Substitutions in a nanobody modelled against a Lentilactobacillus SnoaL-like protein

Target, a SnoaL-like domain-containing protein from Lentilactobacillus: MSEKEQTINQYFQLSDQASKSQAALHSIIELFADDAEIFGATGETCAGTKAITNFFTDFFNRNVKLKHLCHVFMADNHYKAEWAVSGQKKTGDLFALHGYDTYEFDSTNHIKYLKVTIAN

Starting binder, a nanobody (VHH): QVQLVESGGGLVQAGGSLRLSCTASGRISDIYDMAWFRQAPGKEREFLATVFWKDGDTYYMDSVKGRFTISRDKGKNTVYLQMDSLKPEDTAVYYCTASDSSKARTLYWGQGTQVTVSS

The two are predicted to dock like this:
Amino acid sequence: MSEKEQTINQYFQLSDQASKSQAALHSIIELFADDAEIFGATGETCAGTKAITNFFTDFFNRNVKLKHLCHVFMADNHYKAEWAVSGQKKTGDLFALHGYDTYEFDSTNHIKYLKVTIAN
Amino acid sequence: QVQLVESGGGLVQAGGSLRLSCTASGRISDIYDMAWFRQAPGKEREFLATVFWKDGDTYYMDSVKGRFTISRDKGKNTVYLQMDSLKPEDTAVYYCTASDSSKARTLYWGQGTQVTVSS
Repeated sequence: MSEKEQTINQYFQLSDQASKSQAALHSIIELFADDAEIFGATGETCAGTKAITNFFTDFFNRNVKLKHLCHVFMADNHYKAEWAVSGQKKTGDLFALHGYDTYEFDSTNHIKYLKVTIAN
Repeated sequence: QVQLVESGGGLVQAGGSLRLSCTASGRISDIYDMAWFRQAPGKEREFLATVFWKDGDTYYMDSVKGRFTISRDKGKNTVYLQMDSLKPEDTAVYYCTASDSSKARTLYWGQGTQVTVSS
């Protein structure tokens, strides 16, 4: 398993704990390069450590339980993940989603680009 | 002001065991969870495991699941990491952290303790 595949698997493992664990939240943010960009499924974007920190902090404040399955693969010269998640919002509402991520990494094995797409 | 003090690091042969401990003191009134990280030479710091203070629930990353056990003693504000079946790749500085449920987004760090596993 490559270092990049390991990083993506860690991202999903940490995502399952970051609503409850400040250590996990800290760790997920550290996977990203200082100049990283995230492109969300609805067209939202965030760039740089401050925006990414706020993005994940707000996300995990709203979503109090998460359980991901993921499959990491290569396509079109990018690392990608197909994922499925079940979750519970802070309001109590349950949800399930299916989607795909596309990743790019910098030379130090930090995520520099993440694009999230929700599947139908 | 919060202080975290790790102890229990050292040199051990592959296949051996060590127990780390970390005690929180100072103005930490409501510990939410305590956790262990490590940083191996030339590697990024890695989250390993956490224990939630109120109910004692635990979570482990796959890299250590089955070999490491995190536990706590609430009366001593102390977290432990029992490390069994140690491998040379477990060589790292090990750090403990504590979060405070009354202070959002605050994570306190210890100074670290060295663990060296010889082949």

The site centred on the target's Ser19–Lys20–Ser21 loop and its flanking helices, with Gln10, Gln13, Leu14 and Gln17 on one side and Gln22 through Ser27 on the other. It extended to helical Thr53 and Thr57 and to His110 on a strand. Residues are numbered sequentially along each chain, not by an antibody scheme.

In the starting binder, Tyr32 and Asp33 of CDR1 and Phe52 of CDR2 met the target loop, while Tyr59 and CDR3 reached the helices. The binder's framework also lay against the helices through Phe37, Phe47, Met61, Asp62 and Trp109. All structures and changes in binding were computed, and none was measured. Each variant was built on, and compared with, the best design so far, called the template.

1. Benchmarked against the template, the D33N/F52Y variant ranked far lower for predicted binding. Binder Asp33 had hydrogen-bonded to target Ser21, and Phe52 had rested against target Lys20 and Ser21. The variant could not be placed reliably, and the effect of removing the charge at 33 could not be separated from that of adding a hydroxyl at 52.

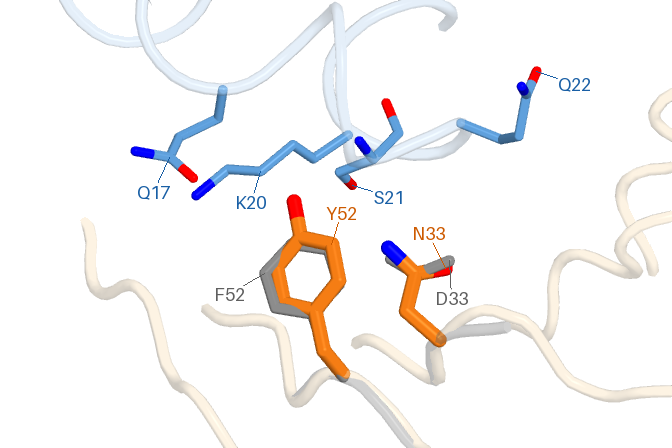
D33N and F52Y overlaid on the template's pose, with old side chains gray, new ones orange and target Gln17, Lys20, Ser21 and Gln22 blue. These views use one predicted model apiece and draw its polar contacts as dashes; the description keeps to bonds found in a majority of the models.

2. The predicted change in binding for D100L was an increase. Neither aspartate nor leucine at this CDR3 position held a steady target contact, and binder Arg105 lost its salt bridge to target Asp58. The contacts did not explain the gain. The variant became the template.

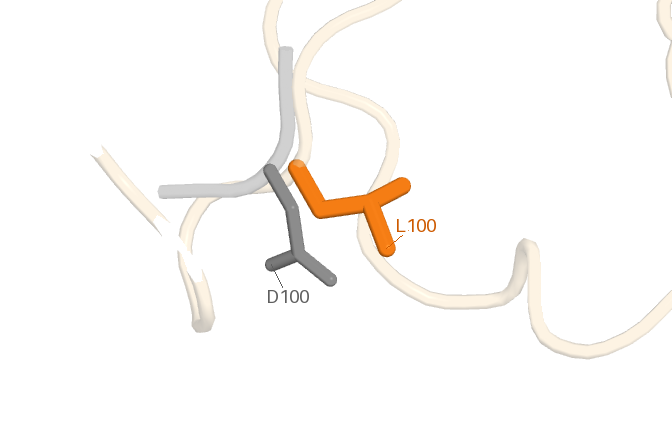
D100L, with no target residue near enough to be drawn.

3. Introducing Y32D and L107Y gave a large decline in modelled binding. In the template, Tyr32 hydrogen-bonded to the backbone of target Lys20, and Leu107 of CDR3 lay against target Gln22, Ala23 and His26. No dependable pose emerged for the variant. A short acid may have failed to reach the loop, or a larger ring may have fitted the helix poorly.

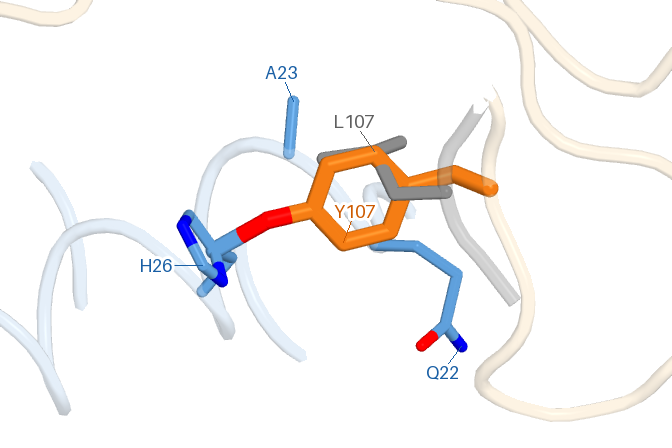
L107Y beside target Gln22, Ala23 and His26.

4. Swapping in Y32F left the nanobody a weaker predicted binder. Without the hydroxyl, residue 32 lost its hydrogen bond to the backbone of target Lys20 and only grazed that residue. The salt bridge from binder Arg105 to target Asp58 returned but did not compensate. Tyrosine's polar tip therefore appeared to contribute something that the ring alone could not.

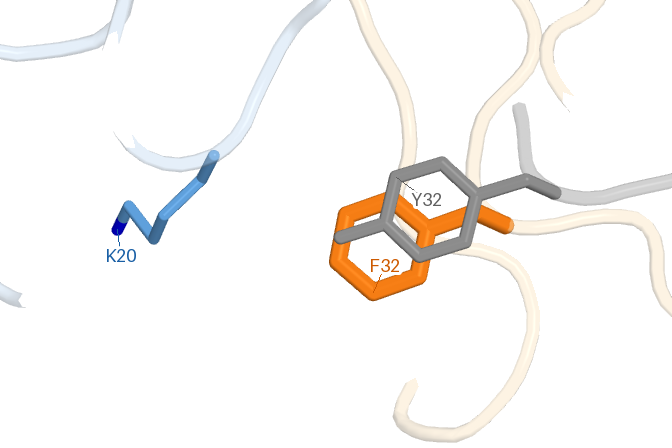
Y32F beside target Lys20.

5. Compared with the template, the D57E/S99G/R105P variant ranked higher for predicted binding. In CDR2, Asp57 had made no lasting contact, whereas glutamate, one methylene longer, formed a salt bridge with target Lys20. In CDR3, Gly99 gave up most of serine's contact with target Gln22, and Pro105 exchanged arginine's contact with target Thr57 for packing against Leu25, Ile29 and Thr53. The charge pair and the largely nonpolar packing were both plausible contributors, although neither was isolated. Binder Tyr32 and Tyr59 lost their hydrogen bonds to the target backbone. All three substitutions were carried forward.

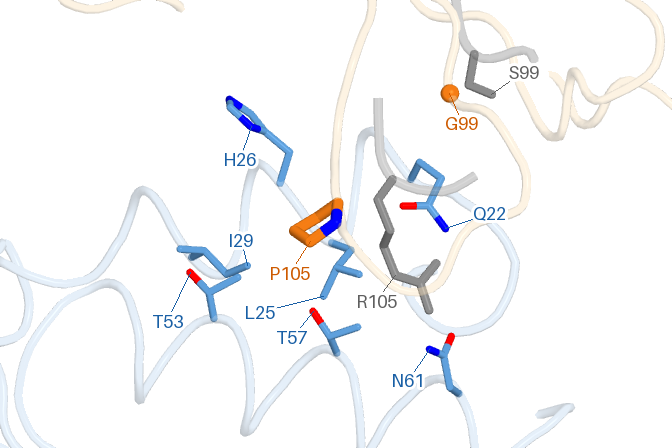
R105P and S99G among target residues including Gln22, Leu25, Ile29, Thr53 and Thr57.

6. For D33Y with E57W, the computed change in binding was a large decrease. Binder Asp33 had hydrogen-bonded to target Ser21 and to the backbone of Gln22 and Ala23, while Glu57 had paired with target Lys20. Bulky aromatics would be poor stand-ins for either carboxylate, although the variant's placement was too uncertain to show its contacts.

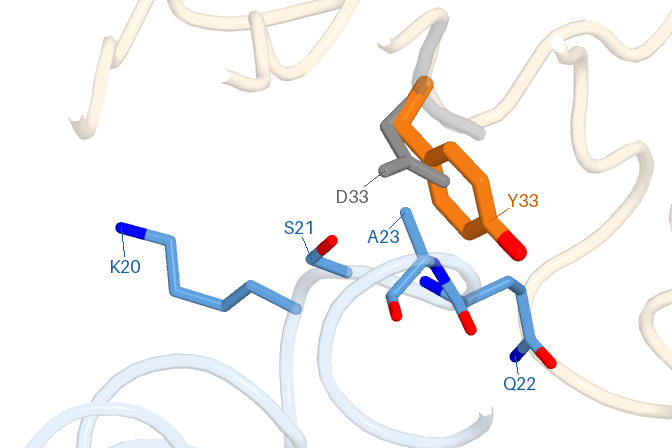
D33Y overlaid on the template's pose, near target Lys20, Ser21, Gln22 and Ala23.

7. Introducing Y59R, S102G and L107D produced a steep decline in predicted binding. Binder Tyr59 had lain against target Gln17, Ser102 had skimmed target Gln22 and Asn61, and Leu107 had covered target Gln22, Ala23 and His26. The variant had no well-defined pose. Burying a charge in place of leucine was one possible cost, but the other substitutions could also have contributed.

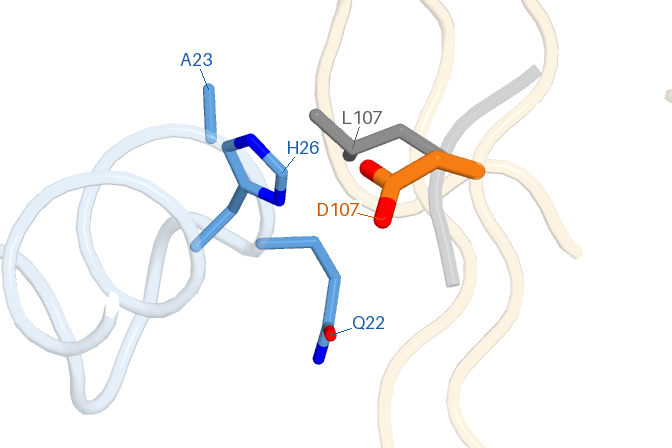
L107D overlaid on the template's pose, near target Gln22, Ala23 and His26.

8. Swapping in D33H, A35S and G99F made the nanobody a far weaker binder in the prediction. The substitutions removed the Asp33 carboxylate and enlarged two small binder residues, Ala35 and Gly99, which had lightly touched target Ala23 and Gln22, respectively. Lost hydrogen bonds and crowding were both possible, but no reliable pose was available to distinguish them.

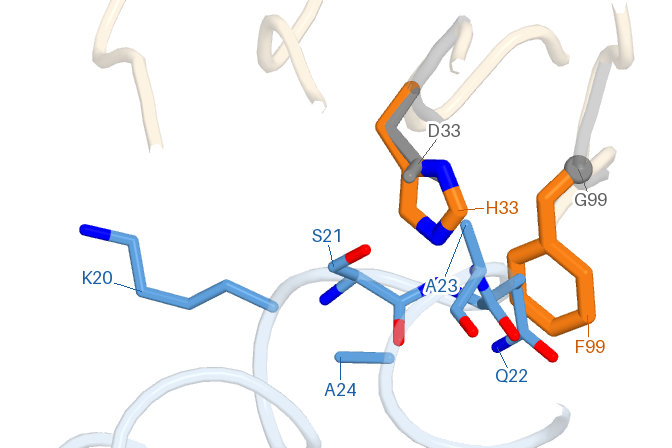
D33H and G99F overlaid on the template's pose, beside target Lys20 through Ala24.

9. Benchmarked against the template, the F52Q/S101K variant ranked far higher for predicted binding. Gln52 kept phenylalanine's contact with target Lys20 but not with Ser21, and Lys101 brushed target Gln22, where serine had made no stable contact. Elsewhere in the binder, Thr50 gained a hydrogen bond to target Ser21, Tyr32 bonded to the backbone of target Ser19, and Phe47 reached target Ala24. Replacing a rigid ring with a flexible polar side chain may have let its neighbours settle around the loop, although neither substitution was tested alone. Both entered the template.

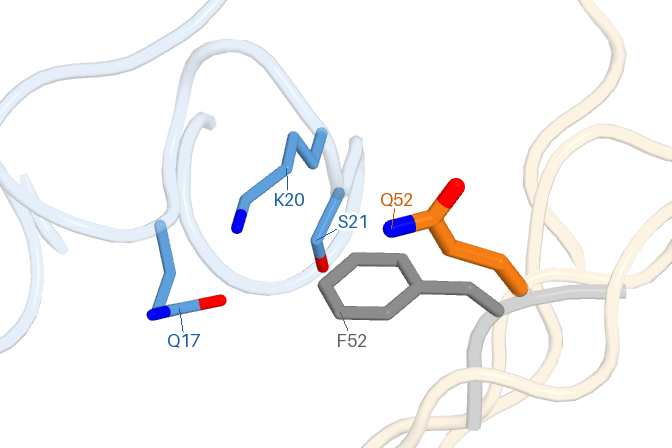
F52Q beside target Gln17, Lys20 and Ser21.

10. The modelled change in binding for T97H was a large decrease. Threonine at this CDR3 position had only just reached target Ala23, and histidine packed against it. However, binder Tyr32 lost contact with target Gln22, and Phe47 with target Ala24 and Ser27. The larger side chain probably gained its own contact at the expense of the surrounding fit.

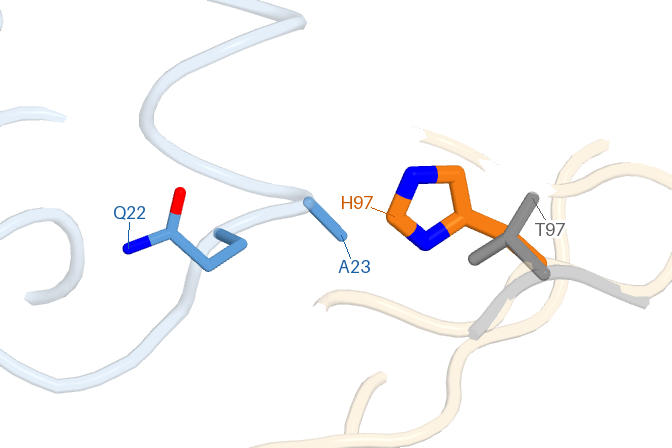
T97H beside target Gln22 and Ala23.

11. Introducing Y32L and D33N led to a large fall in predicted binding. Leu32 lost tyrosine's hydrogen bond to the backbone of target Ser19 and its packing against Lys20. Asn33 bonded to target Gln22 and the Lys20 backbone, in place of aspartate's bonds to Ser21 and the Gln22–Ala23 backbone. Backbone NH groups at the start of a helix often favor a carboxylate, so a neutral amide may have been a poor substitute, although the loss of Tyr32 confounded the comparison.

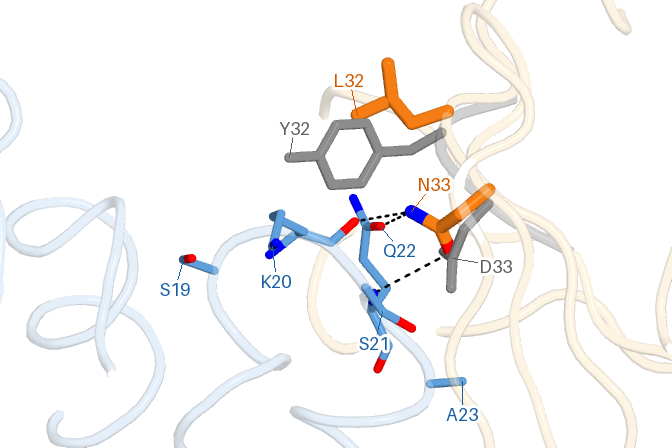
Y32L and D33N beside target Ser19 through Ala23.

12. Swapping in T97R, G99S and L100P left a much weaker predicted binder. Unlike threonine, Arg97 hydrogen-bonded to target Ser27 and the Ala23 backbone and formed a salt bridge with Glu30. Ser99 packed more closely against target Gln22 than glycine had, while Pro100, which has no backbone NH, lost the backbone hydrogen bond that Leu100 made to that residue. The pose shifted, and binder Tyr32 lost its hold on target Ser19 and Lys20. The added polar contacts apparently did not offset the disturbance at the loop.

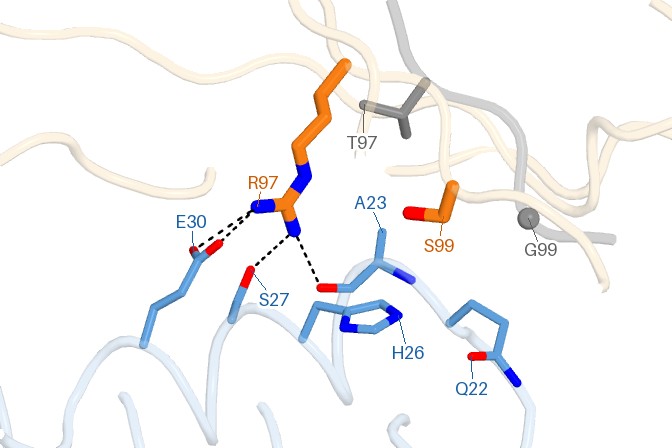
T97R and G99S with target Gln22, Ala23, His26, Ser27 and Glu30.

13. Set against the template, the A104L variant ranked about equally for predicted binding. Both side chains lay against target Gln22. The backbone of binder Thr106 gained a hydrogen bond to that residue, while Tyr32 lost contact with it and Pro105 lost contact with target Leu25. These changes may have cancelled out, and Ala104 was retained.

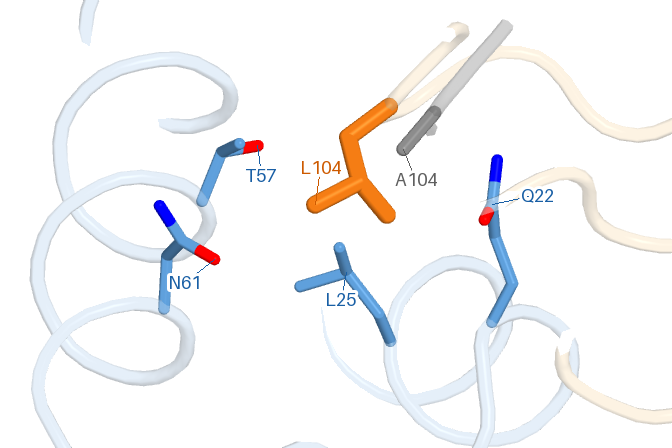
A104L with target Gln22, Leu25, Thr57 and Asn61.

14. For L100Y, the computed change in binding was essentially none. Residue 100 hydrogen-bonded to target Gln22 through its backbone in both designs, which probably explained why a different side chain was tolerated. Binder Ala104 lost its packing against the same residue without evident cost. The template kept Leu100.

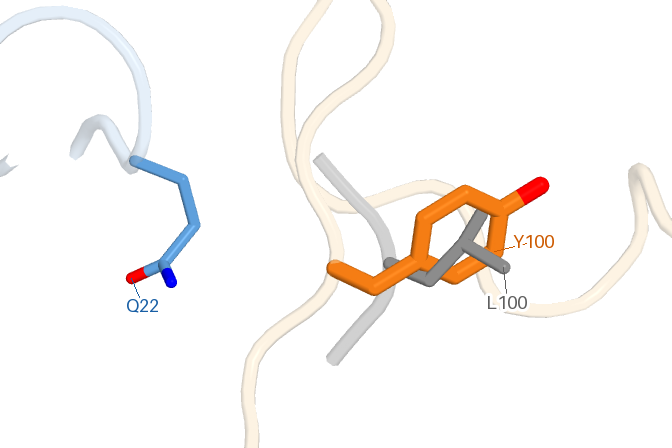
L100Y beside target Gln22.

15. Introducing Y59Q, T97L and G99N brought a sharp decline in expected binding. Binder Tyr59 had rested on target Gln17, while Thr97 and Gly99 had made only glancing contact with target Ala23 and Gln22, respectively. The variant could not be positioned with confidence. Added bulk at 97 and 99 was consistent with crowding, but removal of the Tyr59 ring may also have mattered.

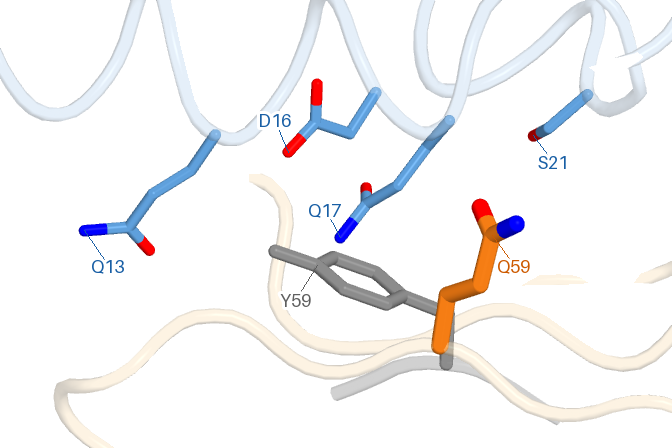
Y59Q with target Gln13, Asp16, Gln17 and Ser21.

16. With A35G, T50A and L107F swapped in, the nanobody was predicted to bind far more weakly. Gly35 lost alanine's slight contact with target Ala23, and Ala50 lacked the hydroxyl that had bonded to target Ser21. Phe107 met the same target residues as leucine. Among other rearrangements, binder Phe37 lost target His26 and Pro105 lost target Leu25, while Arg45 gained a salt bridge to target Glu30. This variant alone could not apportion the decline.

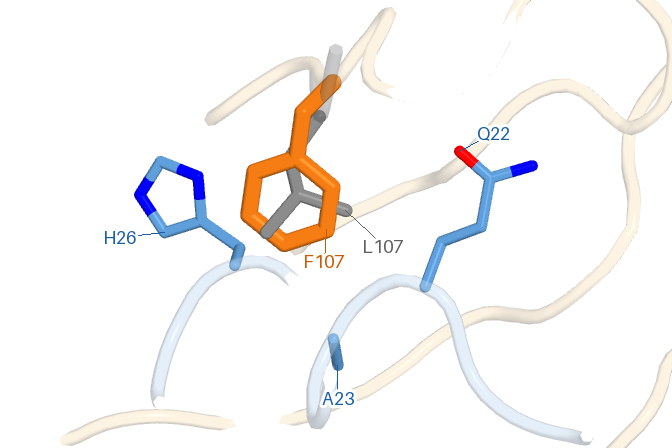
L107F in the triple variant, with target Gln22, Ala23 and His26.

17. Benchmarked against the template, L107F alone ranked far lower for predicted binding. Phenylalanine still contacted target Gln22, Ala23 and His26, but binder Ala104 lost its packing against Gln22, and the salt bridge from binder Arg45 to target Glu30 appeared again. This substitution was thus sufficient for a large decline, possibly because a flat ring fitted the helix less well than branched leucine. The effects of A35G and T50A remained unresolved.

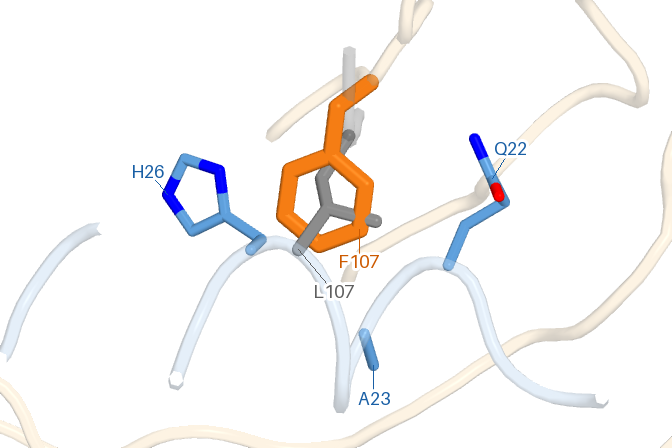
L107F alone, with target Gln22, Ala23 and His26.

18. The predicted change in binding for D33S was a decrease. Serine still touched target Ser21 and hydrogen-bonded to the backbone and side chain of Gln22, but it lacked aspartate's bonds to Ser21 and the Ala23 backbone. Binder Phe47 also lost contact with target Ser27. A hydroxyl appeared to replace only part of what the carboxylate supplied, and Asp33 was retained.

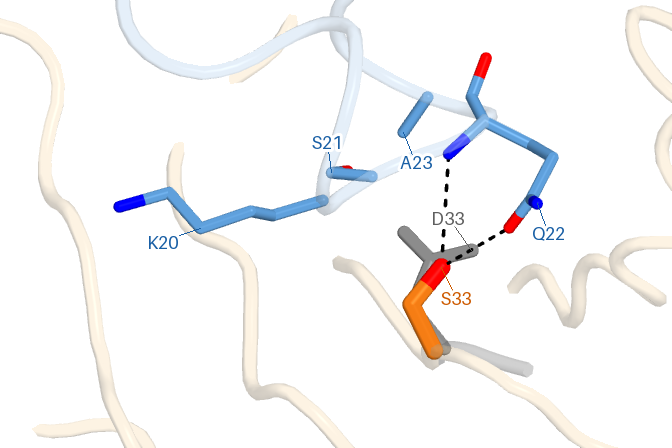
D33S beside target Lys20, Ser21, Gln22 and Ala23.

The best design overall was variant 9, which carried F52Q, D57E, S99G, D100L, S101K and R105P. It ranked far above the starting nanobody for predicted binding, and its interface was modelled with confidence.

Final sequence: QVQLVESGGGLVQAGGSLRLSCTASGRISDIYDMAWFRQAPGKEREFLATVQWKDGETYYMDSVKGRFTISRDKGKNTVYLQMDSLKPEDTAVYYCTAGLKSKAPTLYWGQGTQVTVSS

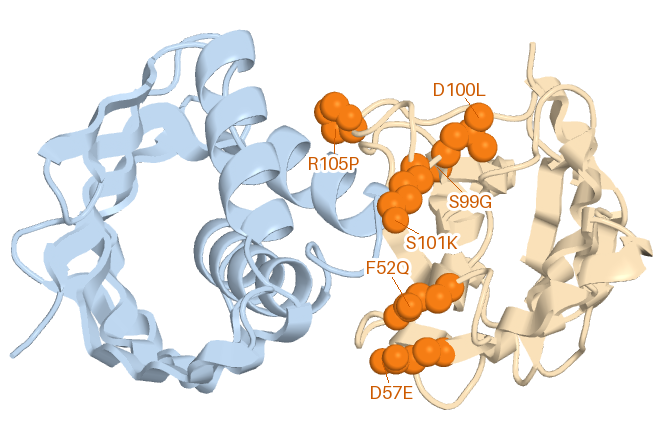
The final complex, with the target pale blue, the binder pale orange and side chains that differ from the start shown as orange spheres.

Overall, the predictions favored a binder that surrounded the target's Ser19–Ala23 segment with well-placed polar groups. Single substitutions supported aspartate at binder position 33, bonding to target Ser21 and the backbone at the start of the helix, and tyrosine at 32, with its hydroxyl directed at the loop backbone. Binder Gln52 and Glu57 against target Lys20, and Pro105 against target Leu25, belonged to favored combinations but were not tested individually. Binder Thr50 added a hydrogen bond to target Ser21.

Along the target helices, the predictions favored leucine at binder position 107 and small residues at 97 and 99, namely threonine and glycine. Binder Phe37, Phe47, Tyr59, Met61 and Trp109 supplied further packing, although none was varied alone. Position 100 accepted leucine or tyrosine, and 104 accepted alanine or leucine. The predictions disfavored replacing Tyr32 or Asp33 and placing a ring at 97 or 107. Other enlargements at 97 or 99, and a charge at 107, also fared poorly, though only combinations were tested. Extra contacts were not enough in themselves, since every variant that gained a salt bridge to target Glu30 or Asp58 was predicted to bind less well than its template.